# Reading a nanobody interface, one mutation at a time

Our target is a DUF86 domain-containing protein from Cyanophyceae.

Target sequence: MSLNRDYASVLDIDKAISHIIEYVEGYDRASFFQDSKTQSAVIYQIAIIGEATKRLSQEYRTKYPEIAWSLMAGMRDKLVHDYDNLDLERIWMTVSQAIPDLSNKLKPLLDEINQSWYIPE

Starting nanobody, numbered sequentially along the chain: QWQLVESGGGLVQAGGSLRLSCTASGFTKRILGMGWYRQTAGNEREWVALINGAGRTKYADSVKGRFTISRDNAKNTVYLQMNSLKPEDTAVYYCTALTLTRSGRLQEYWGQGTPVTVSS

Predicted structure:
Amino acid sequence: MSLNRDYASVLDIDKAISHIIEYVEGYDRASFFQDSKTQSAVIYQIAIIGEATKRLSQEYRTKYPEIAWSLMAGMRDKLVHDYDNLDLERIWMTVSQAIPDLSNKLKPLLDEINQSWYIPE
Amino acid sequence: QWQLVESGGGLVQAGGSLRLSCTASGFTKRILGMGWYRQTAGNEREWVALINGAGRTKYADSVKGRFTISRDNAKNTVYLQMNSLKPEDTAVYYCTALTLTRSGRLQEYWGQGTPVTVSS
């Protein structure tokens, strides 16, 4: 499993985080609970985070132990119990608190990616 | 959809200067590096200058000390300042951008090219 594959997964996670932050900009709990379109968009991005996390090598995960990789991998499953049974309170806490925290914790990983060289053969 | 738009090419006398620019837009994946390649008639494209996500630069030996690559992140634009131009710098200059696919493969994007002619 190549380091570039791990980098691609981190970039997917970062993009999904940025989408979530943008989607809920200006929202509070009450406005979020009334907006099923935004709820669906956020859940989709959370699913992307989970799937991209599962693609990371164990070697890469151990390099950054401060990040709760297992919680990220299972994030969607904790928020959606069946097809139309959403835990809106937990979703709101995730997007308002956990996602911004994760964004900050990814900064050293993004710095590593940006400093690397990508030269085609 | 993605675009790489080059400008700044043209005709210049030997010893002169030109500044090429390239603006990237419409990319769905993060651009991890940008650069310039050139192609002279009858030859393969050769790399000229590269800049990575952290702003680190690399140059081909033939242009070191004469060419400078720089980036304006706010405009998603890279520049190639070409000083002390020589007739052998005559080429079509191509802007490039690099992304990663989900599988970790490098994906390369090319502009249409901007011709530079250095007369003696």

Every structure and binding outcome we discuss is computed, and none comes from a measurement.

## 1. R102L

Let's begin in the nanobody's CDR3 with R102L, whose predicted effect is strongly negative. In the parent sequence, R102 lies against the target's R55, despite their like charges, and hydrogen-bonds to it through its own backbone. With leucine, the nanobody can no longer be placed reliably on the target. Removing a repulsion sounds attractive, but leucine may lack the reach or shape to replace that packing. We keep the parent sequence.

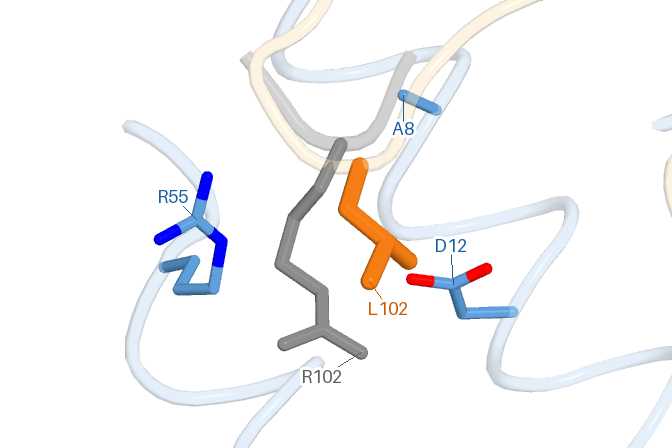
R102L is laid onto the parent's pose near target A8, D12 and R55, with the old side chain gray, the new one orange and target residues blue. The close-ups each come from a single predicted structure, whose polar contacts are dashed; the text counts only contacts that most of the models share.

## 2. L32N

Over in CDR1, L32N is inferior by the score, and we leave it behind. The leucine nestles against L11 and Y118 of the target, whereas asparagine only grazes target L11 and I113. These are largely hydrophobic neighbours, so a small polar amide probably gives up its water and gets little in return.

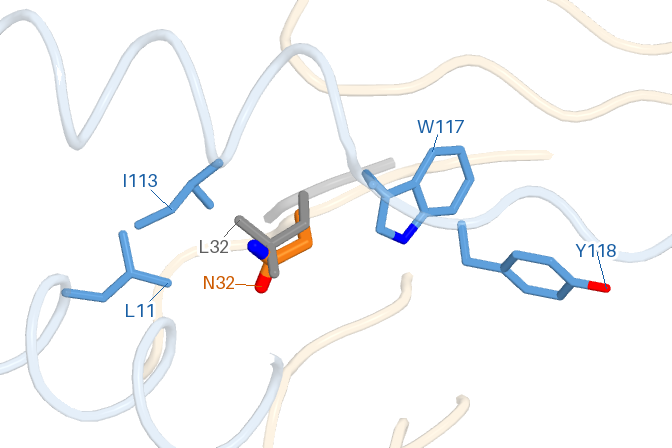
L32N is shown with target L11, I113, W117 and Y118.

## 3. K29F

Also in CDR1, K29F leaves predicted binding about where it was. The lysine forms a salt bridge with target D12, and phenylalanine finds no lasting partner. Meanwhile, the binder's L100 trades its contact with target A8 for one with Y118. The salt bridge thus looks dispensable, but with nothing gained overall, K29 stays.

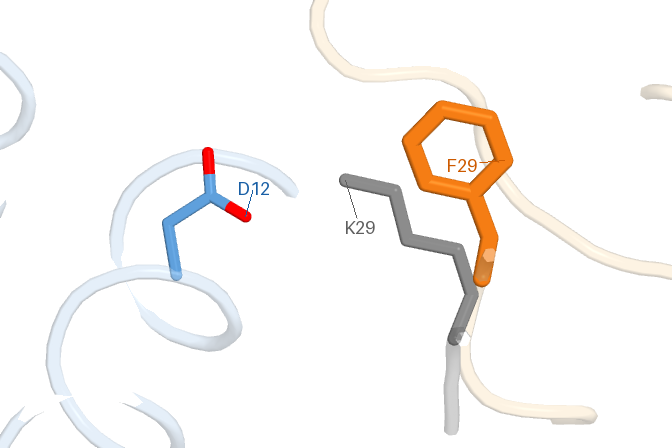
K29F appears beside target D12.

## 4. L100E

The CDR3 mutation L100E is predicted to diminish binding sharply. L100 rests on N4 and A8, in a helix near the target's N terminus, and the glutamate design yields no trustworthy arrangement of the complex. A likely reason is that a carboxylate is costly to bury against a surface such as alanine's methyl group. The parent sequence stands.

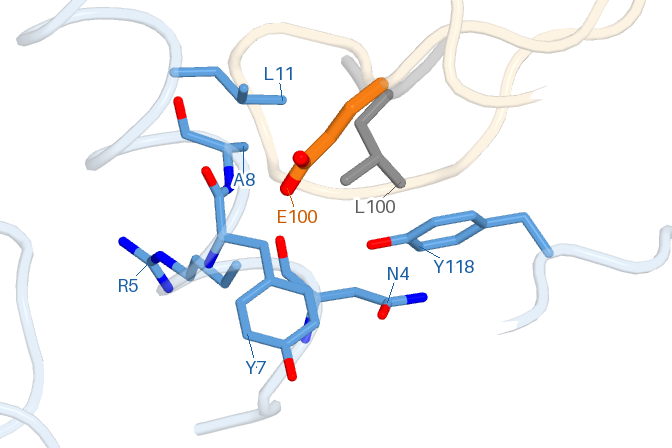
L100E is overlaid on the parent's pose among target N4, Y7, A8 and Y118.

## 5. G104Y

Further along CDR3, G104Y is far inferior by the score and is dropped. Glycine just brushes the target's N4, R5 and A8, so you might imagine room for more contact. Yet with tyrosine, the nanobody's position becomes uncertain. The ring may be too bulky, or the loop may need a backbone shape that only glycine adopts easily.

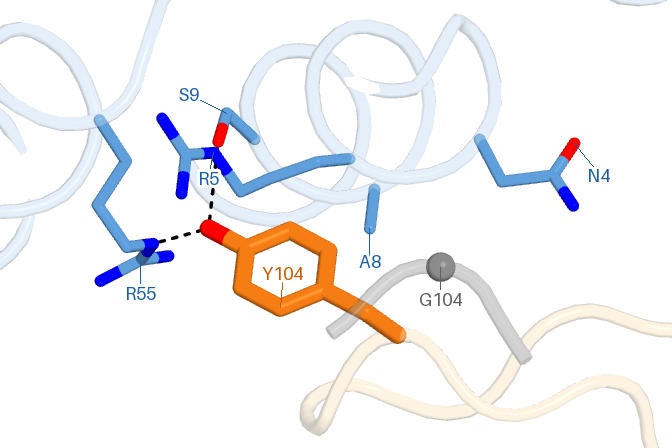
G104Y is drawn with target N4, R5, A8, S9 and R55.

## 6. G104T

What about threonine at the same position? For G104T, the predicted effect is strongly negative as well. Glycine's light touch on the target helix again gives way to an unreliable pose. Threonine is much smaller than tyrosine, which suggests that the trouble goes beyond a large ring: even a modest branched side chain may crowd the target or strain the loop. We retain glycine.

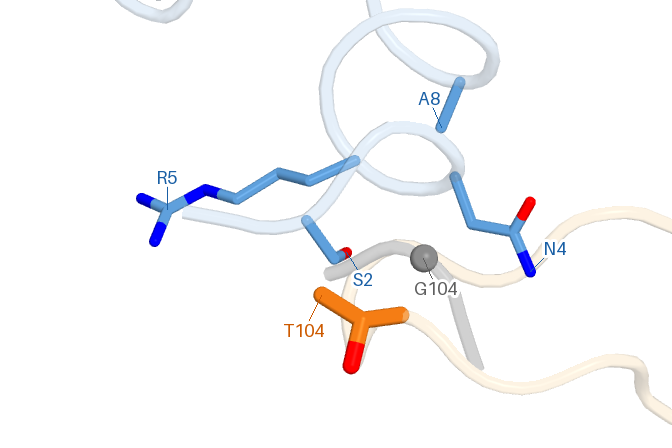
G104T is laid onto the parent's pose beside target S2, N4, R5 and A8.

## 7. N52T

Now to CDR2, where N52T is predicted to diminish binding greatly. N52 hydrogen-bonds to the target backbone at Q115 and S116, where a helix runs into a loop, and it also leans on target W117. The threonine design has no dependable placement. Threonine can form hydrogen bonds too, but its shorter side chain probably cannot reach the same partners. Asparagine remains.

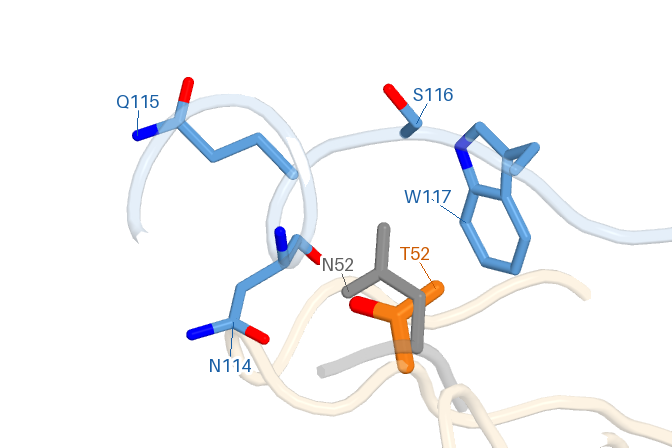
N52T is superimposed on the parent's pose with target N114, Q115, S116 and W117.

## 8. R102W

Back in CDR3, R102W is level with the parent sequence by the score. Tryptophan still lies against target R55, while both the backbone hydrogen bond and the close pairing of positive charges disappear. Compare this with leucine. Arginine and tryptophan each offer a flat group that can stack on an arginine, so size and shape may matter more here than charge. We continue with R102.

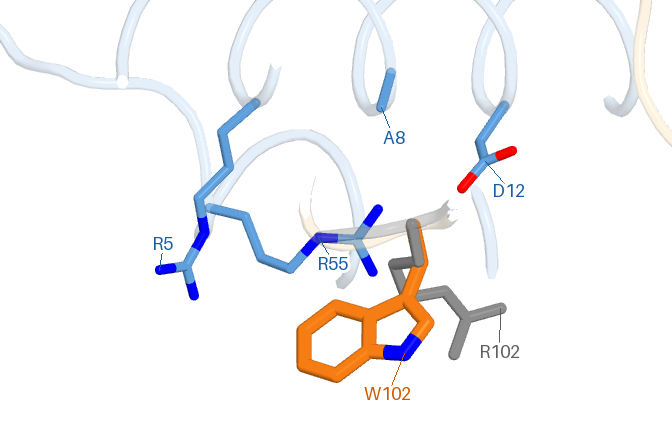
R102W is shown near target R5, A8, D12 and R55.

## 9. L100G

With L100G, in the same loop, the design is far inferior by the score. The side chain that covered target N4 and A8 is gone, and no convincing complex emerges. Since glycine adds no charge, glutamate's charge may be only part of that earlier story. Both results suggest that leucine's packing is itself needed, and we keep it.

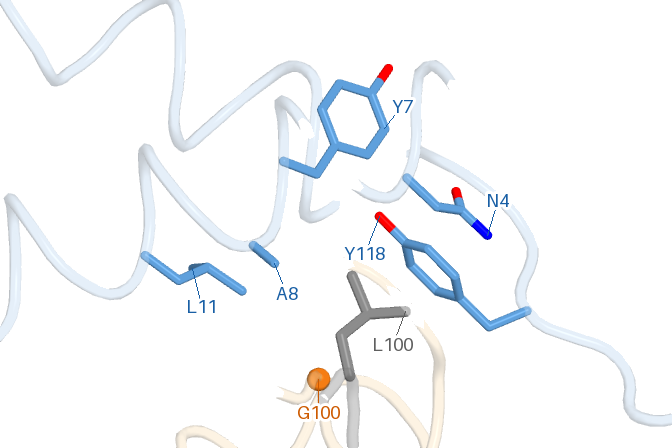
L100G is placed on the parent's pose with target N4, Y7, A8, L11 and Y118.

## 10. K58Q

In CDR2, K58Q is predicted to boost binding. Lysine and glutamine both rest against the target's W117, and elsewhere the binder's L106 gains a contact with target I119. A neutral amide may sit more comfortably beside this hydrophobic loop, or the benefit may come through the small adjustment at CDR3; we cannot separate the two. This design becomes the parent sequence.

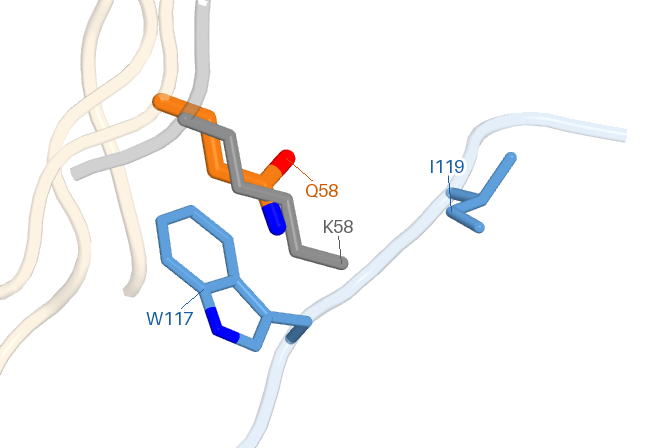
K58Q appears with target W117 and I119.

## 11. R56S

On that background comes R56S, also in CDR2, and its predicted effect is positive. Serine touches target W117, just as arginine did, so the contacts alone do not explain the gain. Perhaps a short side chain costs less to hold still than a long, flexible, charged one. We carry it forward, and the parent sequence now has R56S/K58Q.

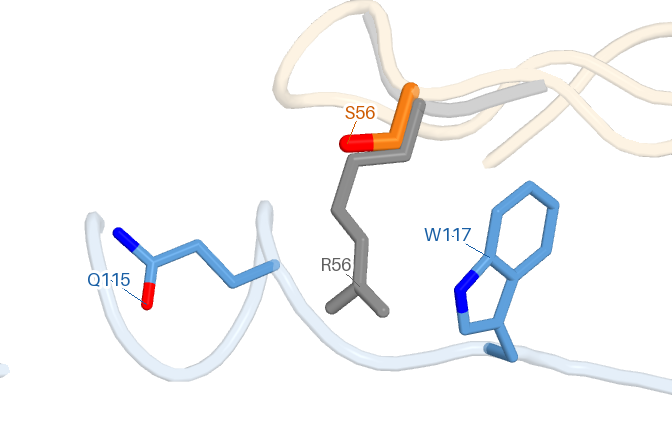
R56S is drawn beside target Q115 and W117.

## 12. L106V

The CDR3 mutation L106V is superior by the score. Leucine contacts the target's Y118 and I119; valine keeps both and adds P120. Other binder residues gain partners too: L50 meets target W117, N52 packs against target Q115, and L100 reaches target Y7. How does a smaller residue touch more? Plausibly it lets the nanobody settle closer while staying hydrophobic. The parent sequence becomes R56S/K58Q/L106V.

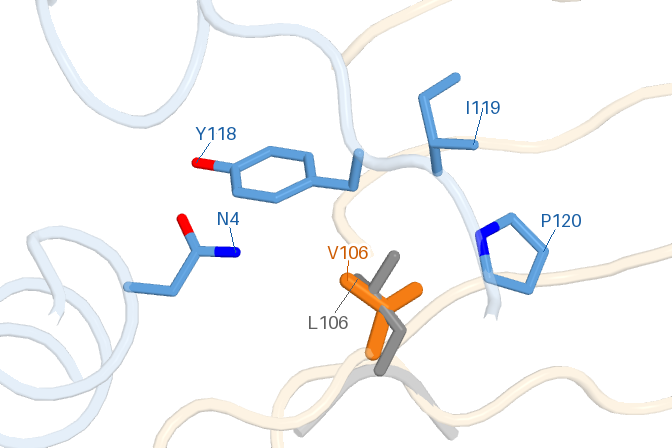
L106V is shown with target N4, Y118, I119 and P120.

## 13. S56D

Returning to CDR2, the predicted effect of S56D is neutral. Aspartate lies against target W117 as serine does. If arginine's drawback were simply electrostatic, we might expect a negative charge to help further. Instead, the series is consistent with a preference for a short side chain, neutral or acidic. Serine stays.

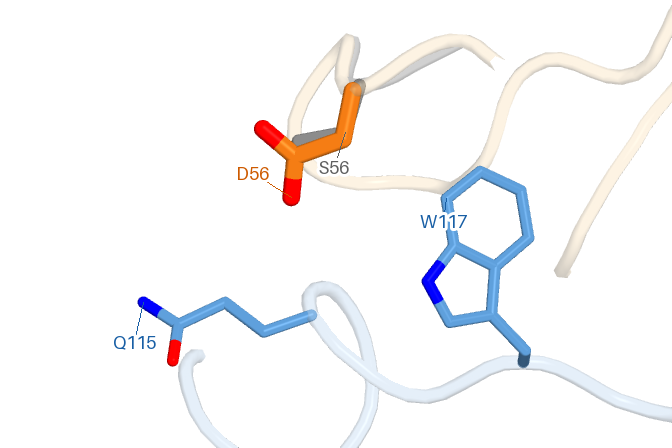
S56D appears next to target Q115 and W117.

## 14. G55L

Next door, G55L makes little difference by the score. Neither glycine nor leucine holds a steady contact with the target, although the binder's N52 loses its packing against target Q115. This position seems to tolerate bulk because it lies clear of the target, a useful contrast with the binder's G104. The parent sequence is unchanged.

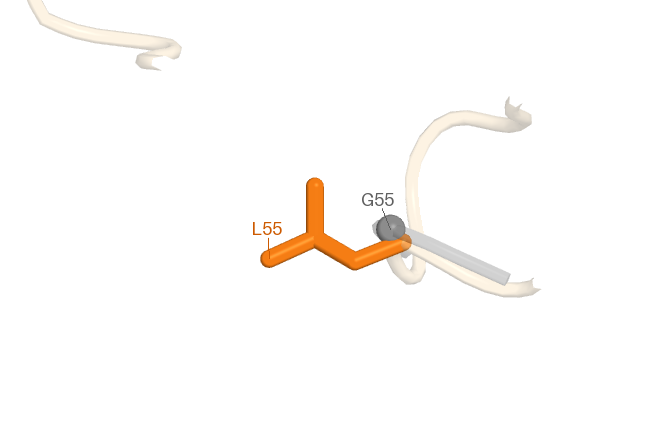
G55L is shown with no target residue close enough to draw.

## 15. L32Q

In CDR1, L32Q is predicted to diminish binding severely. Glutamine still reaches leucine's partners, target L11 and Y118, but the nanobody shifts its pose, and its N52 stops packing against target Q115. So touching the same residues is not enough. Taken with asparagine, this suggests that the patch needs a nonpolar partner, whatever the amide's length. We keep leucine.

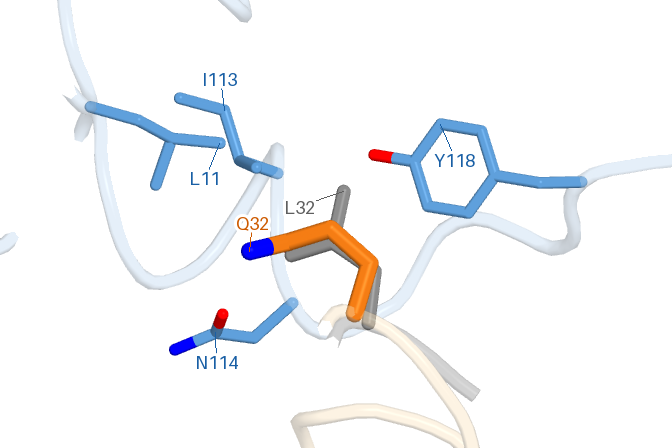
L32Q is drawn among target L11, I113, N114 and Y118.

## 16. N52S

For N52S in CDR2, the predicted effect is strongly negative. In the current parent sequence, N52 hydrogen-bonds to the target backbone at N114 and Q115 and packs against target Q115 and W117. With serine, the complex cannot be modelled with confidence. As with threonine, a short hydroxyl side chain apparently cannot reproduce the amide's reach and geometry. N52 is retained.

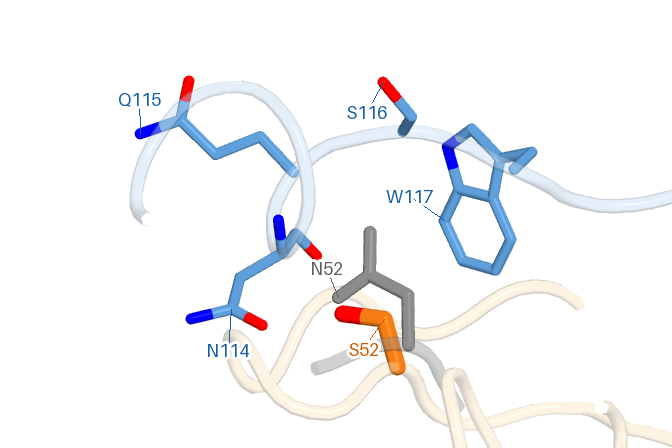
N52S is overlaid on the parent's pose beside target N114, Q115, S116 and W117.

## 17. G104T

Here G104T is made in CDR3 on the R56S/K58Q/L106V background, and the design is far inferior by the score. Glycine now only skims target N4 and R5, yet threonine again leaves the pose unresolved. The gains elsewhere evidently do not relieve the constraint on this loop, so glycine stays.

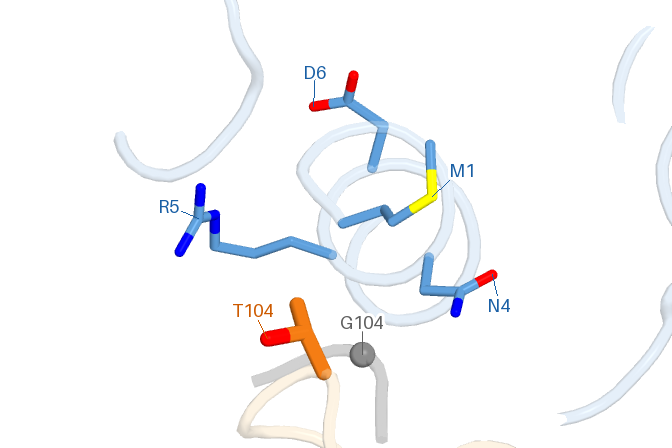
G104T is shown with target M1, N4, R5 and D6.

## What this target wants from a binder

The best design overall is R56S/K58Q/L106V, from design 12. It is far superior to the starting nanobody by the score, and its interface is predicted with confidence.

Final sequence: QWQLVESGGGLVQAGGSLRLSCTASGFTKRILGMGWYRQTAGNEREWVALINGAGSTQYADSVKGRFTISRDNAKNTVYLQMNSLKPEDTAVYYCTALTLTRSGRVQEYWGQGTPVTVSS

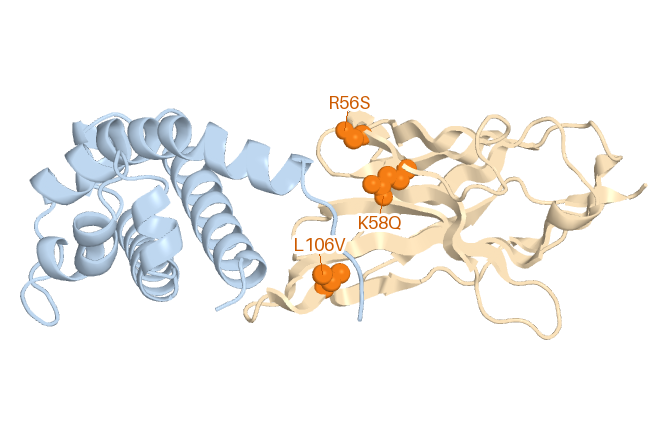
The whole final complex has the target in pale blue and the binder in pale orange, with the R56S/K58Q/L106V side chains as orange spheres.

So what do the predictions favor? First, close packing around the target's loop from W117 to P120. The binder's L50, S56 and Q58 meet W117, while its L98, V106 and E108 share the stretch from Y118 to P120. The preferred choices are a short side chain at 56, glutamine over lysine at 58, and valine over leucine at 106.

Second, they favor hydrogen bonds to the target backbone around N114 and Q115, supplied by the binder's N52 side chain and the backbone of its G53 and A54.

Third, they favor leucine at binder positions 32 and 100, bridging the target's N-terminal helix and Y118. Position 102 appears to need a large, flat group against target R55, and in the final design its arginine also forms a salt bridge with target D12. The binder's T28 and R30 add polar links to target K15, D14 and N114, though neither position is tested here.

Finally, the predictions argue against polar amides at binder position 32, serine or threonine at 52, glutamate or glycine at 100, and leucine at 102. They also favor leaving G104 alone: a residue that hardly meets the target can still be very hard to replace.